The target is an EthD domain-containing protein from the bacterium Sulfuricaulis, and the sequence shown may be only one domain of it. The binder is a nanobody, a small single-domain antibody that reaches its target mainly through three loops, CDR1 to CDR3. Every structure here is a computer model, and every change in binding is that model's judgment of a predicted interface, not a laboratory measurement. Whether any of these designs really binds is unknown.

Target sequence: MIRFINCVRRRADISSEEFRQFWNDPKFDALIGRVMTYTGATGHVKDLTLMVEANVLMREWRGGAALPFDGVLEYSWKNASQLHSVLNSEQCGVLMQAMLEYQKQFVDLEHSCAFFTEAKE
Starting nanobody sequence: QVQLQESGGGLVQAGGSLRLSCAASGSISGIDIMGWYRQAPGKQREFVAISIDGVAIYAGSVKGRFTISRDNAKNTVYLQMNSLEPEDTAVYYCNVLSPSGNYWGQGTQVTVSA

Predicted complex (target, then binder):
Amino acid sequence: MIRFINCVRRRADISSEEFRQFWNDPKFDALIGRVMTYTGATGHVKDLTLMVEANVLMREWRGGAALPFDGVLEYSWKNASQLHSVLNSEQCGVLMQAMLEYQKQFVDLEHSCAFFTEAKE
Amino acid sequence: QVQLQESGGGLVQAGGSLRLSCAASGSISGIDIMGWYRQAPGKQREFVAISIDGVAIYAGSVKGRFTISRDNAKNTVYLQMNSLEPEDTAVYYCNVLSPSGNYWGQGTQVTVSA
Repeated sequence: MIRFINCVRRRADISSEEFRQFWNDPKFDALIGRVMTYTGATGHVKDLTLMVEANVLMREWRGGAALPFDGVLEYSWKNASQLHSVLNSEQCGVLMQAMLEYQKQFVDLEHSCAFFTEAKE
Repeated sequence: QVQLQESGGGLVQAGGSLRLSCAASGSISGIDIMGWYRQAPGKQREFVAISIDGVAIYAGSVKGRFTISRDNAKNTVYLQMNSLEPEDTAVYYCNVLSPSGNYWGQGTQVTVSA
């Protein structure tokens, strides 16, 4: 199984409440649904980071200085044999531009990251 | 095959308004997303707006000034452009997406004079 992991940081000029409004907005869900349709993804997960003291405890236990991301978006493909071709398609490019323009309103793209992973089931 | 015909472009003074239309014809079953892009001379084509499931998404530069709307009975998408600025000068392209294809119109020129 191939997964795409998009870890996002909130823009400095956007409050946590405003970030949650963009994250939970039906516009975001509509874009996610279309990415799934046009790429053939069979699953997605949208995680919103909890604002809890346990995050501080976990960071202290691990000895790291990095703050948690504000949210994580994941797509999953059971069969990714055509994924490279699909991701390079003009249709996907049009959708990714729309997703980028939506995320720019609340995501600090420079300090966010995205990557592909291989997952064992 | 989907054919797209834009109309409504022209010359307008800053602060003015224009309404673009784009009618889709041909193999129109399965049309999913309709939208607008623009390209200024010497620049890459950029996103303006799309309509998905009755929900509109806008580029930050046009939010609050432009409104996308869609008449599904006519397979037509509109772009109402208010408070136009010289920076809005571009060729505006209609775009249609379906799972089977990505279709573009020929473009319509919008010129905003100071």

Residues are numbered sequentially along each chain, so the nanobody numbers do not follow an antibody scheme. The site lies on helices of the target. One stretch supplies K27, A30, L31, R34 and Y38; another supplies E90, Q91, V94, L95, Q97, A98, E101, Y102 and Q105. Together they offer positive charge at K27 and R34, negative charge at E90 and E101, and nonpolar surface around A30, L31, V94, L95 and A98. Each design below makes one replacement in the parent, which is the best design so far. The first parent is the starting nanobody.

Problem: D32 sits in CDR1. The replacement D32F trades a small, negatively charged side chain for a large aromatic one. What happens to predicted binding?

Solution: Predicted binding is greatly reduced, and the parent stays. In the parent, D32 packs against the target's R34, forms a salt bridge with it and hydrogen-bonds to Y38. With F32 the model finds no placement it trusts. A likely reason is that phenylalanine has no charge to offer R34.

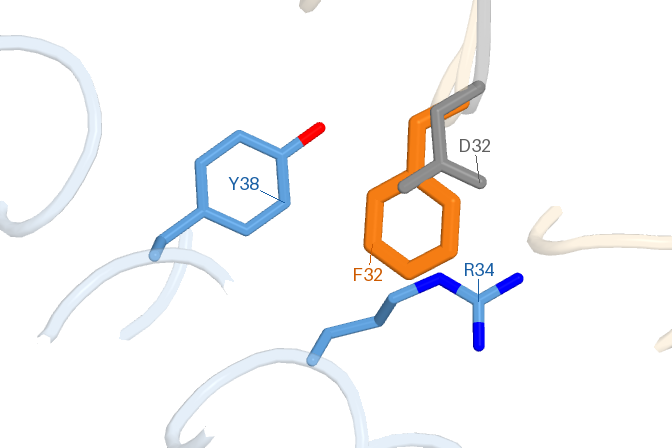
D32F laid onto the parent's pose near the target's R34 and Y38, with the old side chain in gray, the new one in orange and the target's residues in blue. Throughout, dashed lines are the polar contacts of just the one model drawn; the discussion ignores those that don't recur across predictions.

Problem: I50 lies at the start of CDR2. The replacement I50R puts a long, positively charged side chain where a nonpolar one was. Can the interface take it?

Solution: The design fares far worse than the parent, with predicted binding much reduced, so I50 is kept. I50 makes only slight contact with the target's L31 and A98, yet R50 leaves the model without a reliable pose. Probably a bulky charge is poorly suited to these nonpolar neighbors.

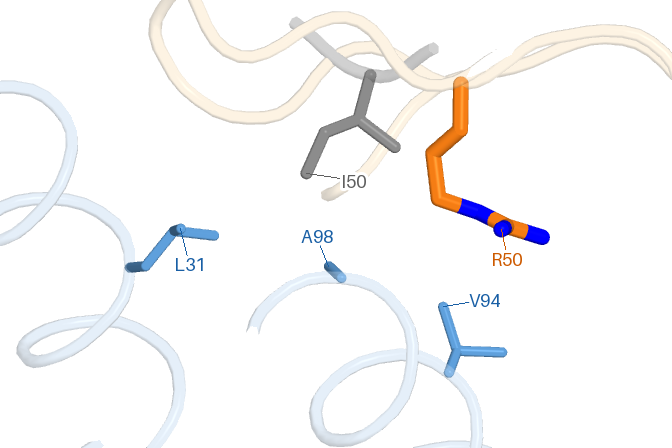
I50R near the target's L31, V94 and A98.

Problem: I33, in CDR1, becomes leucine in the replacement I33L. The two side chains have the same atoms in a different branching. Does that matter?

Solution: It does, in the model: predicted binding is reduced and the parent is retained. I33 packs on the target's R34, whereas L33 only grazes V94 and L95. Elsewhere I57 gains Y102, but Y37 loses packing on V94, F47 on A98 and I52 on A30. The changed side-chain shape may be what disturbs this packing.

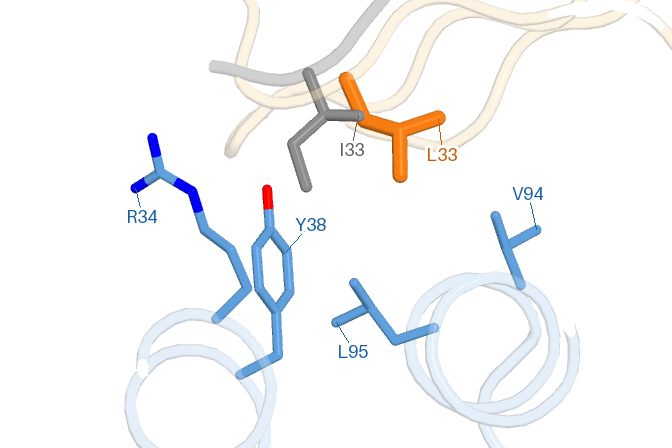
I33L near the target's R34, Y38, V94 and L95.

Problem: N102 is in CDR3. The replacement N102V exchanges a polar side chain for a nonpolar one of similar size. Is polarity worth keeping here?

Solution: Predicted binding is improved, and N102V becomes part of the new parent. N102 hydrogen-bonds to the target's E90 and packs on E90 and Q91. V102 gives up that hydrogen bond, keeps the packing and adds V94. D32 also gains packing on Y38, while W104 loses V94. The added nonpolar contact plausibly outweighs the lost hydrogen bond.

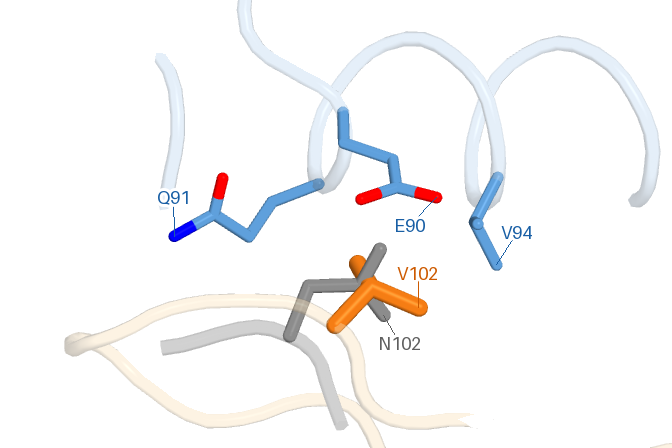
N102V near the target's E90, Q91 and V94.

Problem: Next door in CDR3, the replacement G101S adds a small polar side chain to a glycine. Does the loop gain by it?

Solution: Predicted binding is essentially unchanged, so the parent carries on without it. Both G101 and S101 sit at the edge of contact with the target's Q91. Around them, I33 and P99 gain packing on Y38, and the backbone of L97 gains a hydrogen bond to it. In exchange, L97 loses L95, V102 loses V94, and the backbone of S98 loses its hydrogen bond to Q91. These gains and losses may roughly cancel.

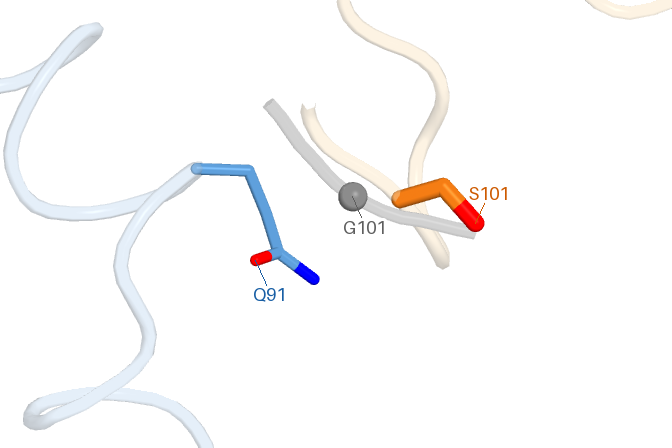
G101S near the target's Q91.

Problem: A56 belongs to CDR2. The replacement A56G removes its only side-chain carbon. What does the model make of so small a cut?

Solution: Predicted binding is improved, and A56G joins N102V in the parent. The contacts do not explain why. Residue 56 makes only marginal contact with the target's K27 before and after, while I33 loses its packing on R34 and the backbone of S98 loses a hydrogen bond to Q91. Glycine does make a backbone more flexible, which may help the loop settle, but that is a guess.

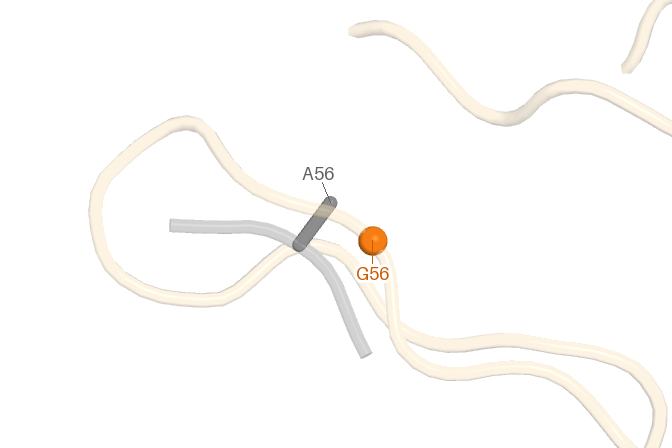
A56G, where no target residue is close enough to be drawn.

Problem: D53 is also in CDR2. The replacement D53G takes away a negatively charged side chain altogether. How much rests on it?

Solution: A great deal, it seems: predicted binding is greatly reduced and D53 remains. D53 forms a salt bridge with the target's R34, and G53 has only a faint contact left there. I33 picks up packing on R34, but D32 loses its hydrogen bond to Y38. The simplest inference is that losing the charge opposite R34 is costly.

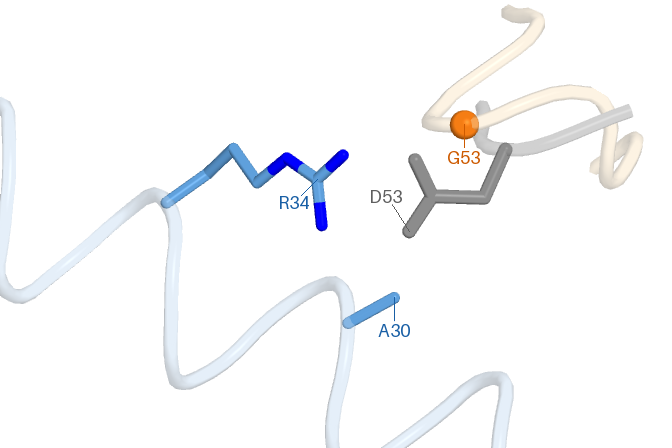
D53G near the target's A30 and R34.

Problem: At A59, toward the end of CDR2, the replacement A59R introduces a long, positively charged side chain. Will the new charge pay off?

Solution: Predicted binding is unchanged, to within a small margin, and the parent is not updated. A59 hardly meets the target's E101, while R59 forms a salt bridge with it. A new salt bridge therefore brings no predicted gain. One possible reason is that freeing both charges from water costs about as much as the pairing returns.

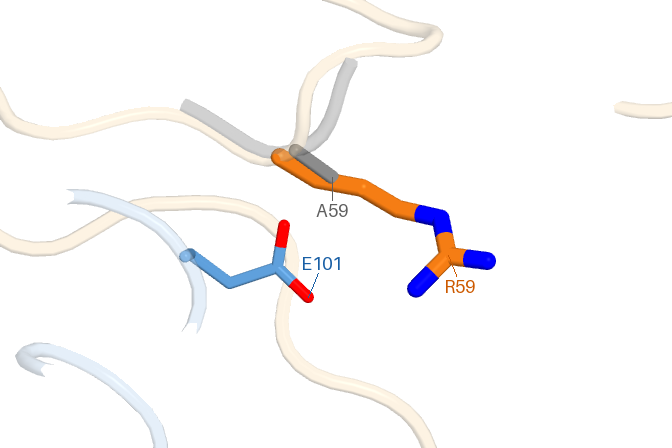
A59R near the target's E101.

Problem: I52 sits in the middle of CDR2. The replacement I52Q swaps a nonpolar side chain for a polar, uncharged one. Can glutamine stand in?

Solution: Not according to the model, which predicts far weaker binding, so I52 stays in the parent. I52 packs on the target's A30, L31 and R34. Q52 yields no dependable pose to compare. Glutamine's polar end is probably a poor match for the nonpolar A30 and L31.

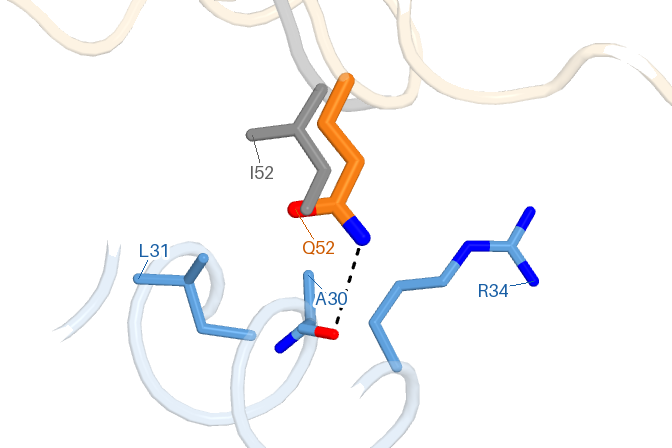
I52Q near the target's A30, L31 and R34.

Problem: S100 is in CDR3. The replacement S100D adds a negative charge to the loop. Does the target respond to it?

Solution: There is no real change in predicted binding, and the parent is kept. S100 lies at the margin of the interface, just touching the target's Q91, and D100 does the same. With no charged partner among its contacts, the new charge probably has little to act on.

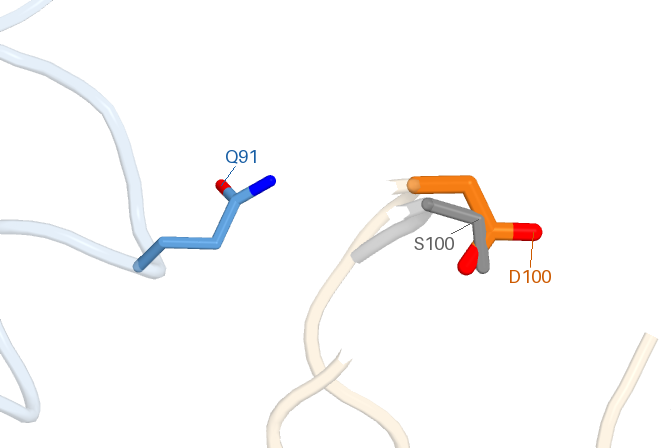
S100D near the target's Q91.

Problem: The parent now carries V102 in CDR3. The replacement V102N puts back the starting residue, this time beside G56. Does asparagine do any better in this setting?

Solution: Predicted binding is reduced, so V102 is retained. V102 packs on the target's E90, Q91 and V94. N102 regains the hydrogen bond to E90 and still packs on E90 and Q91, but it loses V94. Y37 gains packing on V94 and Q97 without rescuing the design. As before, nonpolar packing appears to be worth more here than the polar contact.

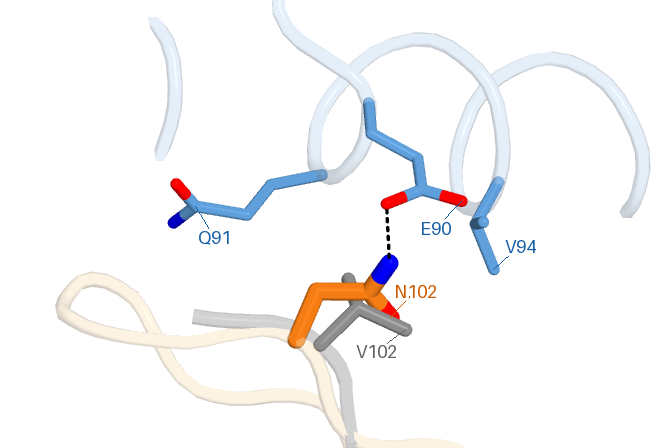
V102N near the target's E90, Q91 and V94.

Problem: L97 is near the start of CDR3. The replacement L97G strips its nonpolar side chain away. What is lost?

Solution: Predicted binding is reduced, and the parent keeps its leucine. L97 packs on the target's Y38, Q91, V94 and L95, whereas G97 retains no more than a light touch on Y38. I33 and P99 gain packing on Y38, and I52 loses A30. Glycine has no side chain with which to cover this nonpolar patch, which probably accounts for the drop.

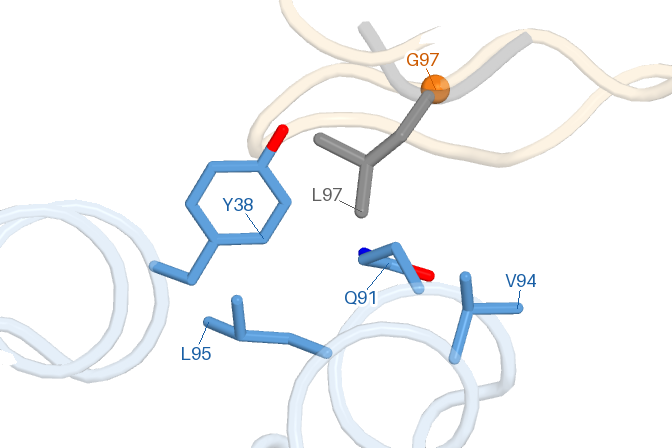
L97G near the target's Y38, Q91, V94 and L95.

Problem: Back in CDR1, the replacement D32N keeps almost the same size and shape but removes the negative charge. Is shape enough?

Solution: It is not enough in the model: predicted binding is greatly reduced and D32 stays. N32 still packs on the target's R34, but the salt bridge to R34 and the hydrogen bond to Y38 are gone. I33 gains R34, while F47 loses A98, I52 loses A30 and L97 loses Y38. Because size barely changes, the missing charge is the likeliest cause.

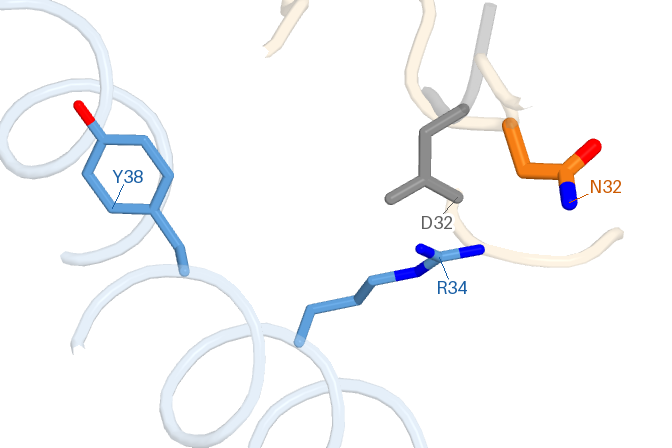
D32N near the target's R34 and Y38.

Problem: At position 97 in CDR3, the replacement L97I keeps a nonpolar side chain of equal size but moves its branch point. Is any such side chain as good?

Solution: Predicted binding is reduced, and L97 is kept. Yet I97 packs on the same target residues as L97 does: Y38, Q91, V94 and L95. Y37 even gains packing on V94 and a hydrogen bond to its backbone, and I33 gains R34, while I52 loses L31. The contacts do not account for the drop; a less comfortable fit of the branched side chain is one possibility.

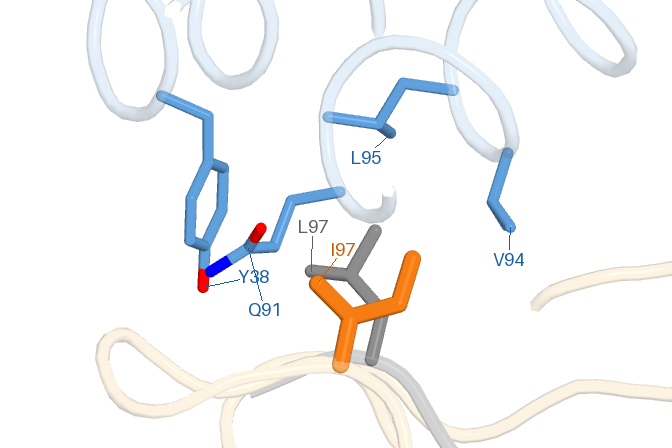
L97I near the target's Y38, Q91, V94 and L95.

Problem: G101 in CDR3 is changed again, now to alanine. The replacement G101A adds a single methyl group. Is that harmless?

Solution: Predicted binding is reduced, so the glycine remains. Residue 101 stays at the fringe of the target's Q91 either way. I33 gains packing on R34, and the backbone of S100 gains a hydrogen bond to Q91, so the listed contacts offer no explanation. Since the slightly larger serine is tolerated here, size alone does not explain it either.

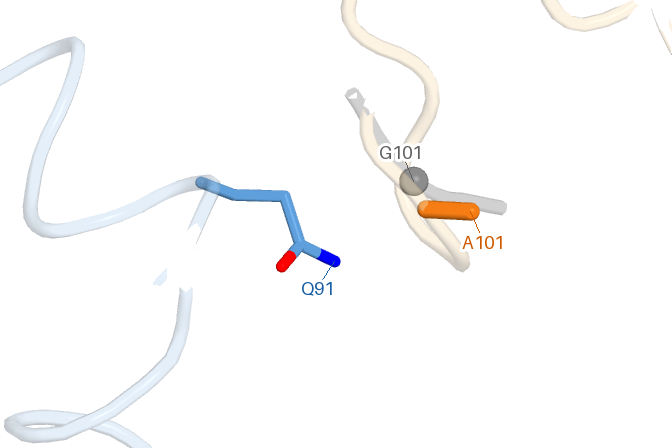
G101A near the target's Q91.

Problem: S100, also in CDR3, becomes a longer, uncharged polar residue in the replacement S100Q. Does the extra reach find anything?

Solution: Predicted binding is about the same, and the parent goes forward as it was. Q100, like S100, makes only peripheral contact with the target's Q91. The added length seems to win no new partner, which fits a position at the edge of the interface.

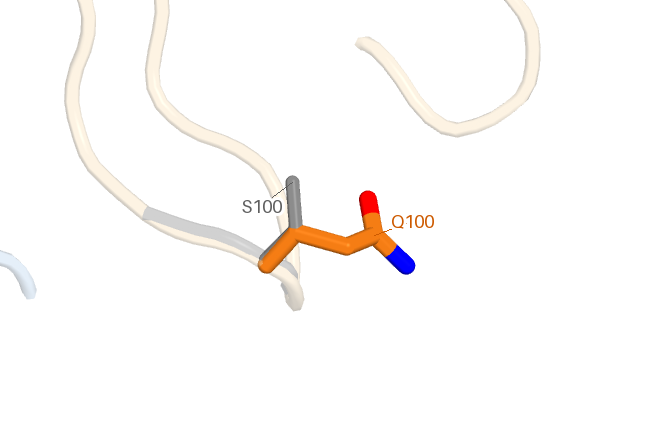
S100Q, where no target residue is close enough to be drawn.

Problem: In CDR2, the replacement D53Y exchanges the negative charge for a large aromatic side chain. Could bulk make up for charge?

Solution: Predicted binding is greatly reduced, and D53 stays in place. D53 holds a salt bridge with the target's R34; with Y53 the model cannot commit to a pose. Tyrosine is normally uncharged, so it cannot replace that salt bridge, and its size may add to the trouble.

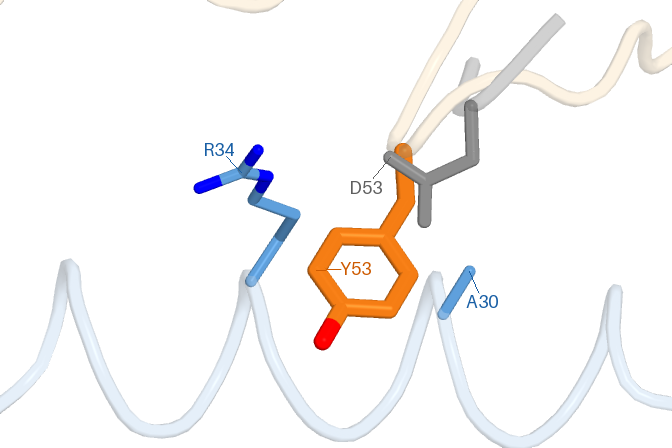
D53Y near the target's A30 and R34.

Problem: The replacement V102F, in CDR3, keeps position 102 nonpolar but makes it much larger and aromatic. Is more surface better?

Solution: Predicted binding is reduced, so valine is kept. F102 packs on the same target residues as V102: E90, Q91 and V94. Nearby, I57 gains A98 and the backbone of G60 gains a hydrogen bond to E101. Against that, L97 loses L95, W104 loses its hydrogen bond to E90, and the backbone of P99 loses one to Q91. The larger ring may crowd its neighbors.

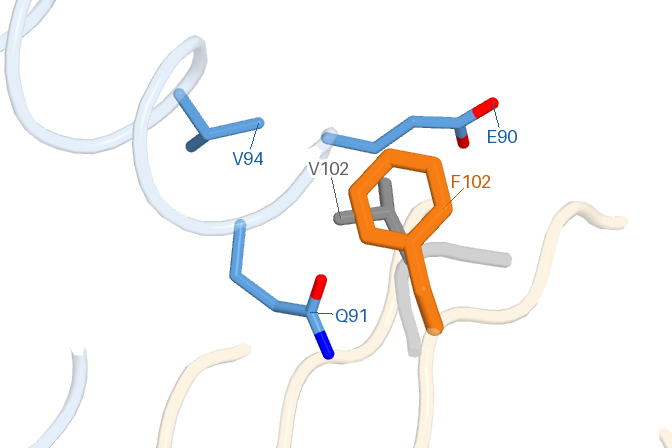
V102F near the target's E90, Q91 and V94.

Problem: I50, at the start of CDR2, is replaced by a large aromatic residue with a polar tip, I50Y. Does this suit the spot?

Solution: The model predicts much weaker binding, and I50 is retained. Y50 touches more of the target than I50 does, packing on V94, Q97 and A98. However, F47 loses A98, and I52 loses both A30 and L31. The larger side chain probably displaces packing that the parent depends on.

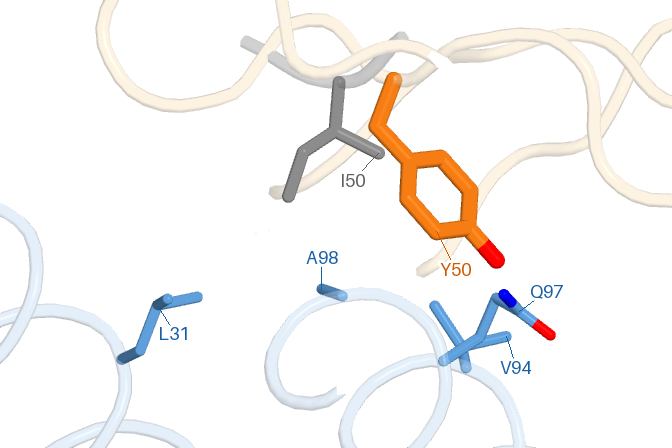
I50Y near the target's L31, V94, Q97 and A98.

The best design overall is the parent at this point, the starting nanobody with N102V and A56G. Its predicted binding is greatly improved over the start, and the model is confident in its interface.

Final nanobody sequence: QVQLQESGGGLVQAGGSLRLSCAASGSISGIDIMGWYRQAPGKQREFVAISIDGVGIYAGSVKGRFTISRDNAKNTVYLQMNSLEPEDTAVYYCNVLSPSGVYWGQGTQVTVSA

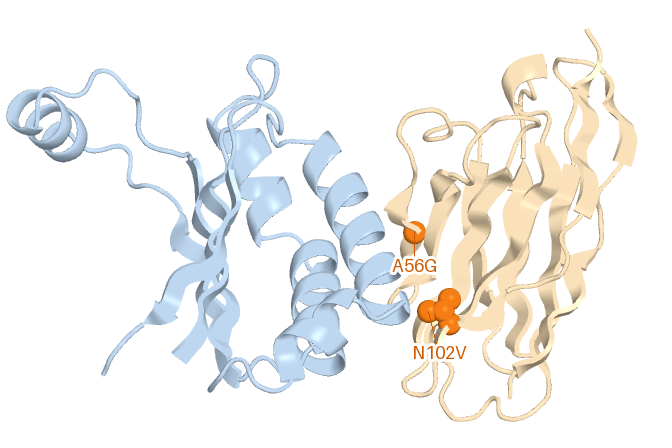
The whole final complex, with the target in pale blue, the nanobody in pale orange and the side chains that differ from the start as orange spheres.

What the predictions favor on this target is, first, negative charge facing R34. D32 and D53 both form salt bridges with it, and every replacement tried at either position is strongly unfavorable, including the near-identical asparagine at 32. Next comes nonpolar packing of the right size. I52 covers A30, L31 and R34, and the one polar replacement there fares badly. L97 covers Y38, Q91, V94 and L95, and neither glycine nor isoleucine matches it. At 102, valine is preferred to asparagine, which misses V94, and to the bulkier phenylalanine.

Position 50 touches little, yet it tolerates neither arginine nor tyrosine, so large side chains look risky there. Isoleucine is favored over leucine at 33, and glycine over alanine at 56, though the contacts leave the second preference unexplained. Position 100 seems permissive, position 101 accepts serine but not alanine, and the salt bridge that R59 makes with E101 adds nothing visible.

F47, V55, I57, K63, P99 and W104 also contact the target in the final model, but none was varied, so their importance is untested. The predictions favor keeping the two acids, filling the nonpolar surface with side chains that fit closely, and judging a replacement by what it does to its neighbors as well as by its own new contacts.